# Changes to a helical minibinder against NusB

The target is the transcription antitermination protein NusB from Ignavibacteriota. Its site combines a basic stretch near the N-terminus, neighboring helices and loops of mixed character, and a segment near the C-terminus. The binder is a helical protein of 82 residues.

Target sequence: MITIGRQKSKRRIIREKVLQVLYAYYFKSEGIDHLFNTVFEDVKKGPDRDFGRSLVDKVIINWKRYDLDLETNVQNWVIERIAILDLIIIKMGMAEINEFPEIPPKVTINECIEIAKEFSTDESGKFVNGILDRYHGDLRKSDKLNKSGLGKIDKPAKGSHG

Starting binder sequence: MSEEEEKKLARVLAKFFEVMGLTPSDGEDAIEEVISALKKSPKEAEVLEYYFEEILDSYGDESEEARELLEELLEMVREAKQ

Backbone model:
């Protein structure tokens, strides 16, 4: 069966707006509330806007924690060469895996890969995949993966990552 | 959502979670969470629709059975929103 091409999902669009907020925040030092409200002006109050706000906040609050997590899994000279856009996408992925119990990690990883391919490069997509896939595996092995509901879809990927 | 619709949804979810390799205990917990969210409000049903769409996008090419179950679940969630 041939699947008809899908329009970009609502949550993909929200994640892309989150990337825009975080990118602007990184470079412009404007207040996060103002940046969020500007980028999300066309998103009605509701679950989508709440998702976007929570993801922005979780990335910012945990920015240094995710720096440390990245340093544990990647050598410093590689970290210093990560494009800022790719770095933000990686931290969005880390935040979703850690802080959003209802989202399966593979969904997060695939979303981050597609966003990296669209906003950066195909090579960025592969790099983001390698980082987040390893990160997800490490959290699973150390029993730090706190998922619920649909987010528990995770375990059937035997051999896909190790 | 009627009791019969809820039971049908639970059966389809159980089959889906089995296909996805969840333990019976994790599957039962996940079913309860999905059904509870769907019954809570139209906004929660909208969020569930988004989750199933994302899962379909990520897992739909890995198994025709998983894809068919996900498409059925999406239809059921969309109907329950009405």
């Amino acid at each position: 069966m041939i699947t008809i091409g899908r329009q970009k999902s609502k949550r993909r669009i929200i994640r892309e707006k989150v990337l825009q907020v975080l990118y602007a925040y990184y470079f412009k030092s404007e207040g996060i509330d103002h940046l969020f409200n500007t980028v999300f002006e066309d998103v009605k109050k509701g679950p989508d806007r709440d998702f976007g706000r929570s993801l922005v906040d979780k990335v910012i609050i945990n920015w240094k924690r995710y720096d440390l997590d990245l340093e544990t899994n990647v050598q410093n000279w590689v970290i210093e060469r990560i494009a800022i856009l790719d770095l933000i996408i990686i931290k969005m992925g880390m935040a979703e895996i850690n802080e959003f119990p209802e989202i399966p990690p593979k969904v997060t990883i695939n979303e981050c890969i597609e966003i990296a391919k669209e906003f950066s490069t195909d090579e960025s997509g592969k790099f983001v995949n390698g980082i987040l896939d390893r990160y997800h595996g490490d959290l699973r092995k150390s029993d730090k993966l706190n998922k619920s509901g649909l987010g528990k879809i995770d375990k059937p990927a035997k051999g896909s990552h190790g | 959502m009627s009791e019969e619709e809820e039971k049908k949804l639970a059966r389809v979810l159980a089959k889906f979670f089995e296909v996805m390799g969840l333990t019976p205990s994790d599957g039962e917990d996940a079913i309860e969470e999905v059904i509870s969210a769907l019954k809570k409000s139209p906004k929660e049903a909208e969020v569930l629709e988004y989750y199933f769409e994302e899962i379909l996008d990520s897992y739909g090419d890995e198994s025709e059975e998983a894809r068919e179950l996900l498409e059925e679940l999406l239809e059921m969630v969309r109907e329950a929103k009405q």

All structures and outcomes here are computed predictions, not laboratory measurements. Each design is compared with the parent sequence, meaning the best one so far, and its changes carry forward only if it ranks higher.

## Design 1: E53A + E54K

E53A + E54K ranks lower than the starting sequence. Binder position 53 has no steady contact before or after. Binder Glu54 rests against target Arg11 and Val107 and forms a salt bridge with Arg15. Lysine pairs with target Glu111 instead, but sits near the positive Arg12, and the binder shifts. The arginine cluster probably suits an acid better, although the two changes are not separated.

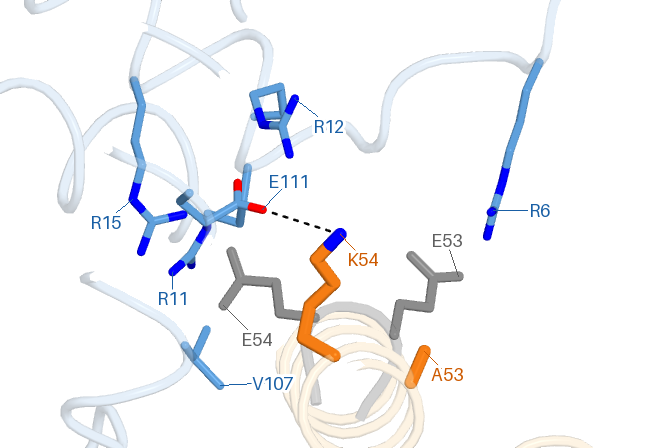
E54K + E53A, with old side chains in gray, new ones in orange, and target residues including Arg11, Arg12, Arg15 and Glu111 in blue. Only one of the repeated predictions is pictured each time, with dashes for its possible hydrogen bonds; the text goes by what most predictions agree on, which may be fewer bonds.

## Design 2: D26W + L48M + S58V

D26W + L48M + S58V is predicted to be deleterious. In binder helix 2, Trp26 only grazes target Lys152, with which aspartate forms a salt bridge. In helix 3, Val58 contacts target Val107 and Asn110 but lacks serine's hydrogen bond to the latter. Binder Met48 packs more closely on target Leu150, a gain that the lost polar contacts may outweigh.

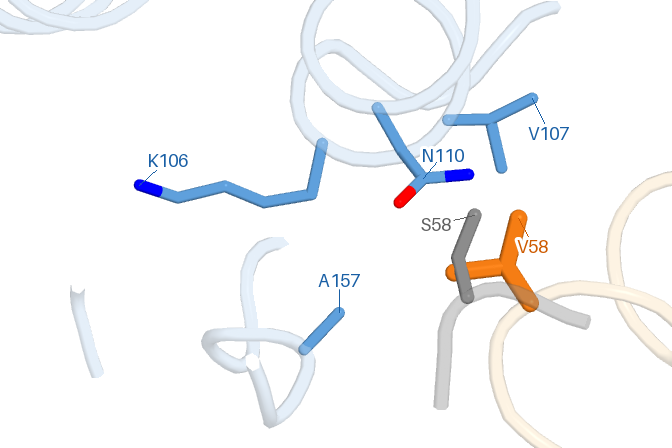
S58V beside target Lys106, Val107, Asn110 and Ala157.

## Design 3: Y59M

On its own, Y59M ranks lower. Tyr59 in binder helix 3 lies against both target Lys106 and Ile153, whereas methionine hardly reaches Lys106. The salt bridge from binder Asp57 to target Arg12 also disappears. A broad, rigid ring seems better able to span these two parts of the site.

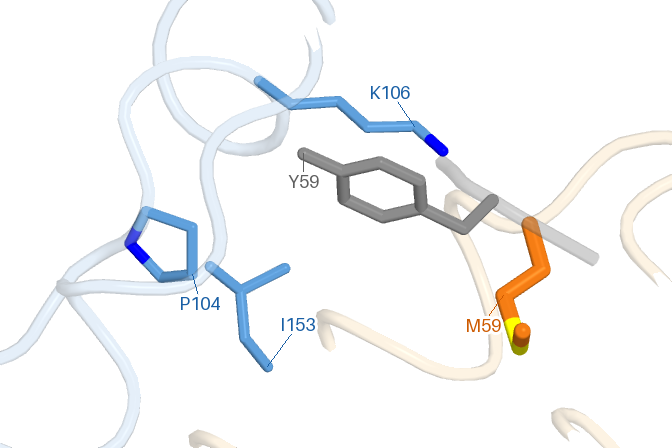
Y59M with target Pro104, Lys106 and Ile153.

## Design 4: D26G + A30R + Y51M

The design carrying D26G + A30R + Y51M ranks below the parent sequence. Binder Gly26 loses the salt bridge to target Lys152, while Arg30 sits on target Gly149 just as alanine does. Binder Met51 keeps tyrosine's contacts with target Glu102 and Leu150 but misses Ile103. Either loss could contribute, as could glycine's tendency to loosen a helix.

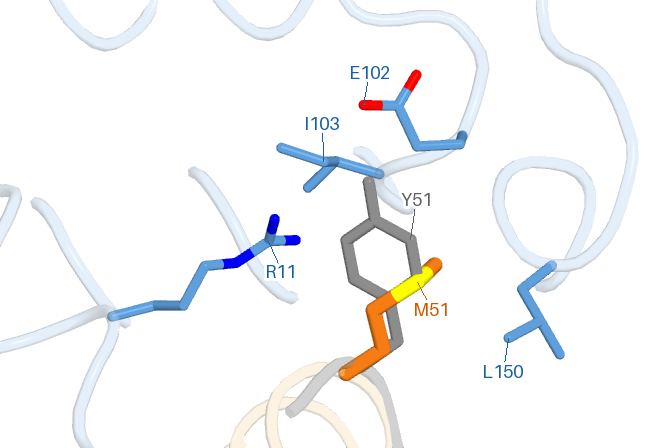
Y51M among target Arg11, Glu102, Ile103 and Leu150.

## Design 5: E46L + Y50H + E54N

Together, E46L + Y50H + E54N are predicted to be deleterious. All lie in binder helix 3, where neither residue at 46 makes a lasting contact. His50 keeps target Lys10 and trades packing on Arg11 for a hydrogen bond to target Asp48. Binder Asn54 retains only target Val107. Its missing salt bridge to target Arg15 is a plausible cost, shared with the lysine variant.

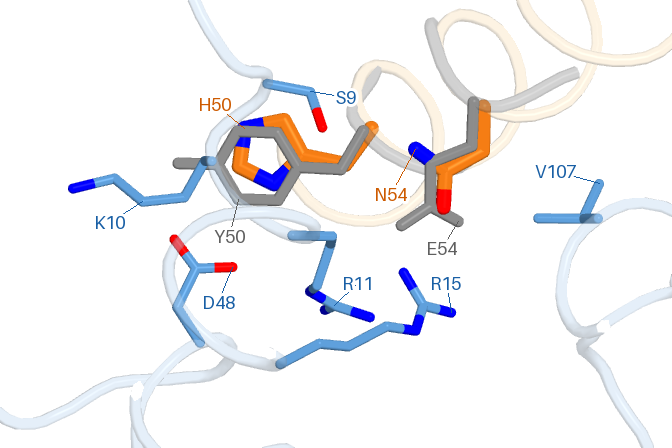
E54N + Y50H near target Lys10, Arg11, Arg15, Asp48 and Val107.

## Design 6: M20V + S58G

M20V + S58G ranks far lower. In the parent sequence, Met20 of helix 1 covers target Ile153, and Ser58 engages target Val107 and Asn110. The altered binder cannot be placed reliably, so there are no new contacts to interpret. Glycine may destabilize helix 3, but this design cannot assign the damage to either change.

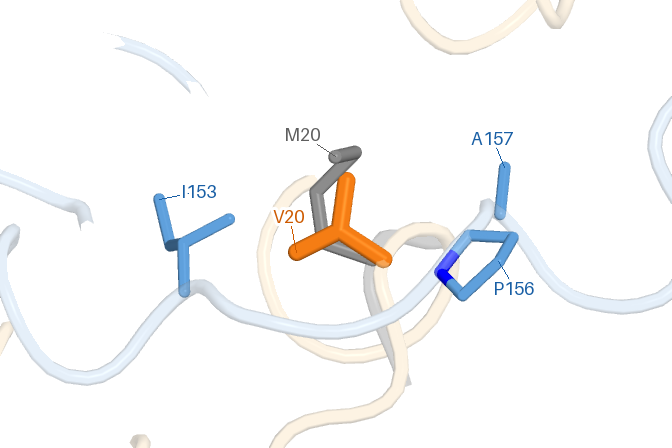
M20V with target Ile153, Pro156 and Ala157.

## Design 7: V47A

V47A is predicted to be neutral and is not kept. Val47 in binder helix 3 rests on target Pro47, while alanine only brushes that proline and target Arg11. Other contacts rearrange, with binder Glu46 now meeting the proline. Valine's packing here appears dispensable.

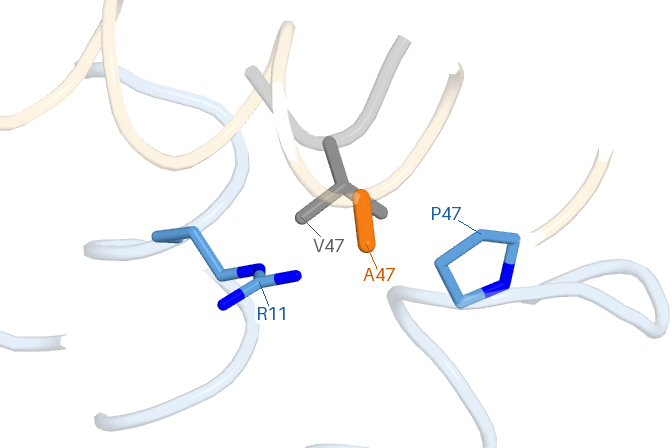
V47A beside target Arg11 and Pro47.

## Design 8: V47N

V47N ranks higher and becomes the parent sequence. Binder Asn47 exchanges valine's contact with target Pro47 for a hydrogen bond to target Arg11. Several surrounding shifts match the alanine variant, including binder Glu46 settling on the proline and binder Tyr51 leaving target Leu150. That makes the hydrogen bond the likeliest source of the gain, since an amide oxygen is a good partner for arginine.

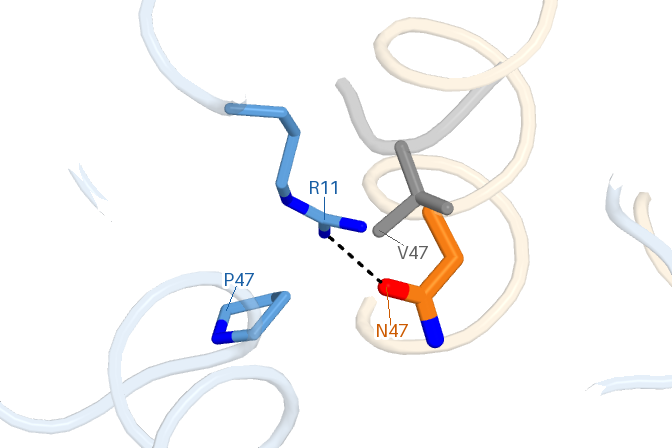
V47N beside target Arg11 and Pro47.

## Design 9: F17M

The prediction for F17M is deleterious. Phe17 in binder helix 1 covers target Leu150 and Ile153, but methionine keeps only a faint contact with Leu150. Binder Asp26 gains a salt bridge to target Lys152, while binder Asp57 loses one to target Arg6. Poorer coverage of the hydrophobic patch probably explains the drop.

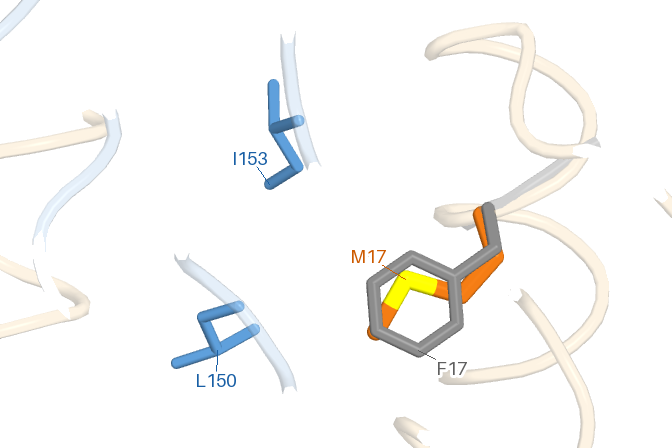
F17M with target Leu150 and Ile153.

## Design 10: F17L + K43D + Y51L

F17L + K43D + Y51L is predicted to be beneficial, and all three join V47N in the parent sequence. Binder Leu17 holds target Ile153 but releases Leu150. Binder Leu51 picks up that leucine while keeping target Glu102 and Ile103. Binder Asp43 stays on target Pro47, without lysine's salt bridge to target Asp50. The new leucines may share the hydrophobic patch more effectively, though no single change can be credited.

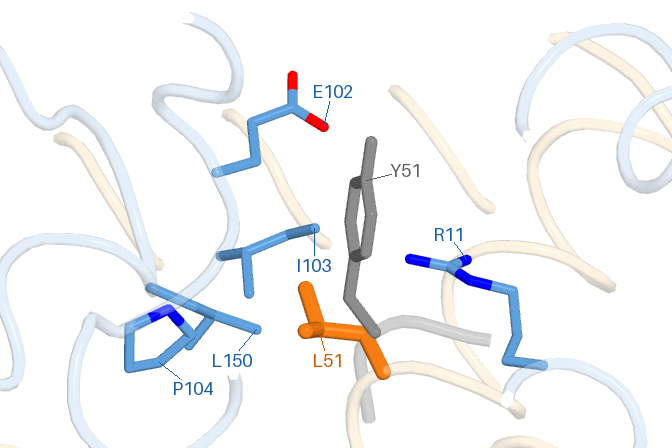
Y51L among target Arg11, Glu102, Ile103, Pro104 and Leu150.

## Design 11: L13F + L48A

With L13F + L48A, the design ranks far lower. Both original binder leucines, in helices 1 and 3, only skim target Leu150. Phe13 now packs against it, Ala48 loses touch, and binder Glu54 loses a salt bridge to target Arg11. These differences hardly explain so large a drop, which may instead reflect disturbed packing within the binder.

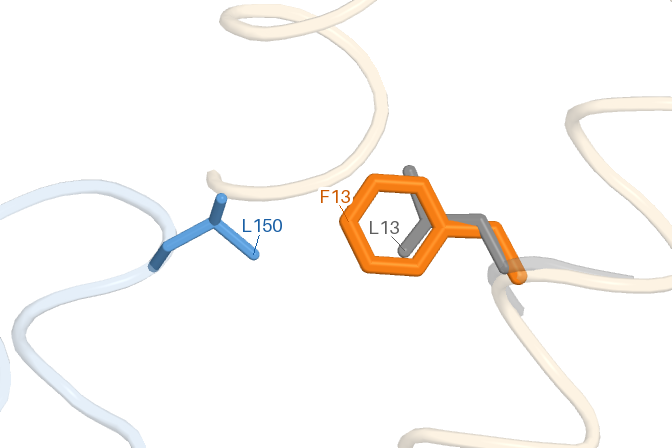
L13F next to target Leu150.

## Design 12: L17H + Y50W

L17H + Y50W ranks lower than the parent sequence. Binder Trp50 keeps target Lys10 and Arg11 and extends to Pro47 and Asp48. However, the more polar binder His17 scarcely meets target Ile153, and binder Met20 loses that residue too. As with F17M, uncovering this isoleucine is a plausible cost, though the tryptophan may also contribute.

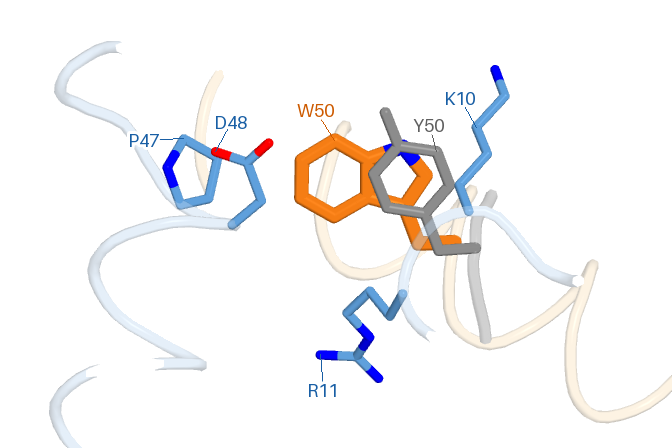
Y50W with target Lys10, Arg11, Pro47 and Asp48.

## Design 13: L22I + E33A

The pair L22I + E33A is predicted to be deleterious. In the binder's first loop, Ile22 touches target Lys152 and Ile153 just as leucine does. Ala33 in helix 2 gives up only glancing contacts with target Ser148 and Gly149. Binder Glu54 also loses its salt bridge to target Arg11, but contacts at the changed positions offer no clear explanation.

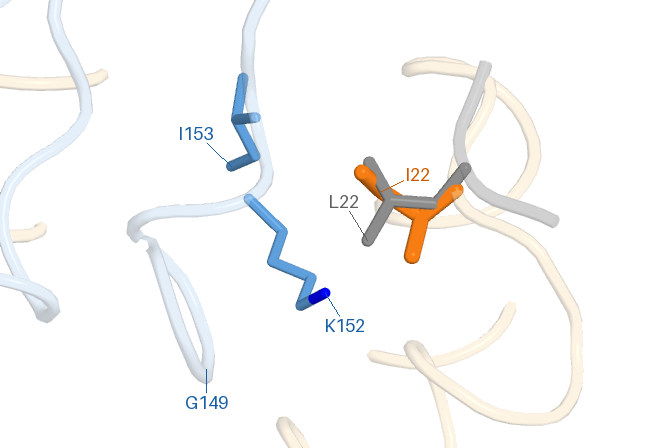
L22I near target Gly149, Lys152 and Ile153.

## Design 14: E18Y + I55M + S63Y

E18Y + I55M + S63Y ranks about level with the parent sequence, which stays. Binder position 18 remains off the interface. Met55 in helix 3 keeps target Pro104 and exchanges Leu150 for Val107. Where binder Ser63 only grazes target Ala157, tyrosine lies against Lys155 and Lys158 and hydrogen bonds to the Pro156 backbone. Binder Tyr59 and Glu62 both lose target Lys106, perhaps cancelling those gains.

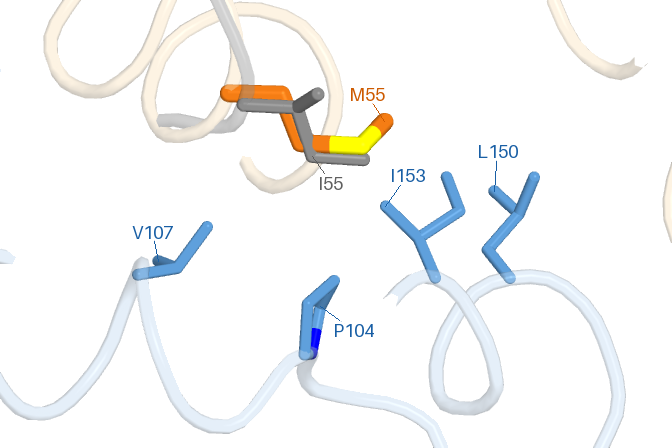
I55M among target Pro104, Val107, Leu150 and Ile153.

## Design 15: E62N + A66I

E62N + A66I is predicted to be neutral and is set aside. Binder Glu62 has a salt bridge to target Lys106 and a hydrogen bond to the Ala157 backbone. Asparagine instead rests on that alanine and bonds to the backbone of target Pro156 and Lys158. In binder helix 4, Ile66 replaces a faint contact with target Ala157 by packing on Lys155. Again, extra contact with the target's tail brings no net gain.

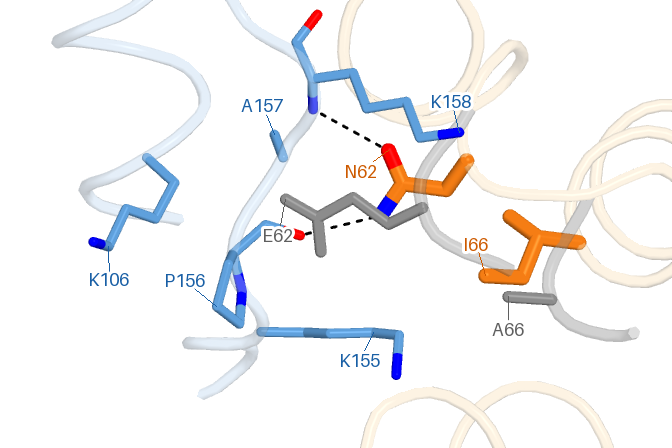
E62N + A66I with target Lys106 and Lys155 through Lys158.

## Design 16: E54D + S58A

E54D + S58A ranks higher, and both changes carry forward. The shorter binder Asp54 keeps target Val107 and the Arg15 salt bridge, loses Arg11, and remains near the like-charged Glu111. Binder Ala58 sits on target Val107 and Asn110, whereas the parent's serine meets Lys106 and Val107. Alanine may steady the helix while aspartate preserves the useful charge, but their effects are not isolated.

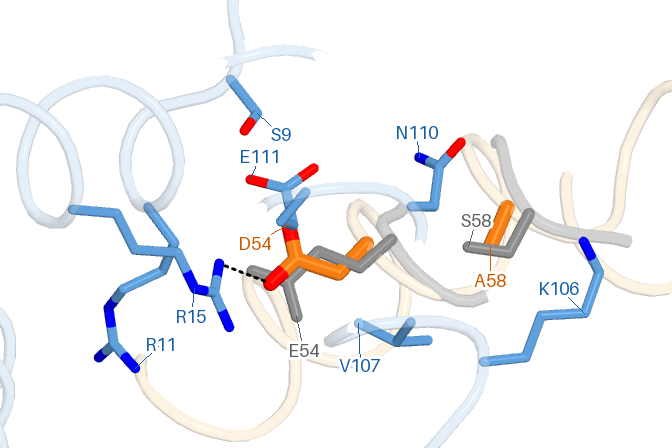
E54D + S58A near target Arg11, Arg15, Lys106, Val107, Asn110 and Glu111.

## Design 17: M20V + L22M + Y50D

M20V + L22M + Y50D leaves the ranking essentially unchanged and is not adopted. Binder Val20 and Met22 both keep target Ile153, the first swapping Lys155 for Ala157 and the second adding Lys152. Binder Asp50 still contacts target Lys10 and Arg11, whose positive charge may offset repulsion from target Asp48. Tolerance of M20V here points toward glycine as the problem in design 6, although the surrounding sequence differs.

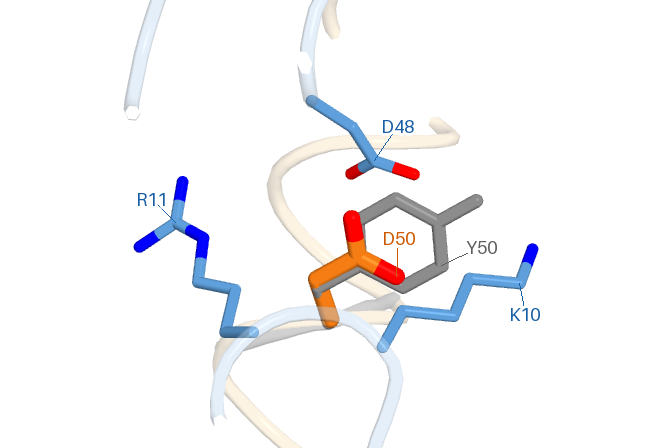
Y50D beside target Lys10, Arg11 and Asp48.

## Final sequence: F17L + K43D + V47N + Y51L + E54D + S58A

Design 16 is the best overall. It ranks far higher than the starting sequence, and its interface is predicted with confidence.

Final binder sequence: MSEEEEKKLARVLAKFLEVMGLTPSDGEDAIEEVISALKKSPDEAENLEYLFEDILDAYGDESEEARELLEELLEMVREAKQ

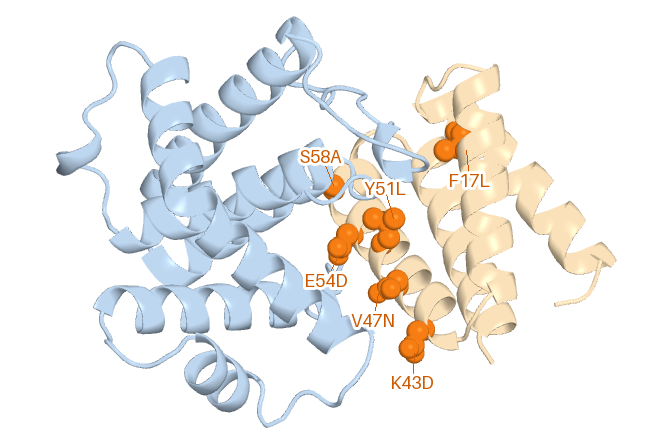
The whole final complex, with the target in pale blue, the binder in pale orange, and side chains that differ from the start as orange spheres.

## What this target wants from a binder

Binder helix 3 carries much of the modelled interface. Facing the target's arginines, the predictions favor a hydrogen bond acceptor at binder position 47 for target Arg11, and an acid at 54 for target Arg15. V47N is the only gain isolated by a single change. Binder Asp57, never varied, adds salt bridges to target Arg6 and Arg12.

The predictions also favor nonpolar cover for target Ile103, Val107, Leu150 and Ile153. Binder Leu51, Ile55 and the small Ala58 cover the first three, while Phe16, Leu17, Met20 and Leu22 gather around the last. An aromatic ring at binder position 59 spans target Lys106 and Ile153, and an acid at 26 appears worth keeping for target Lys152.

The predictions disfavor methionine at binder positions 17 and 59. With less certainty, because the changes come in combinations, they also disfavor removing the acids at 26 or 54, placing glycine at 58, and enlarging Leu13 while trimming Leu48. Reaching further along the target's tail at the expense of target Lys106 brings no predicted advantage.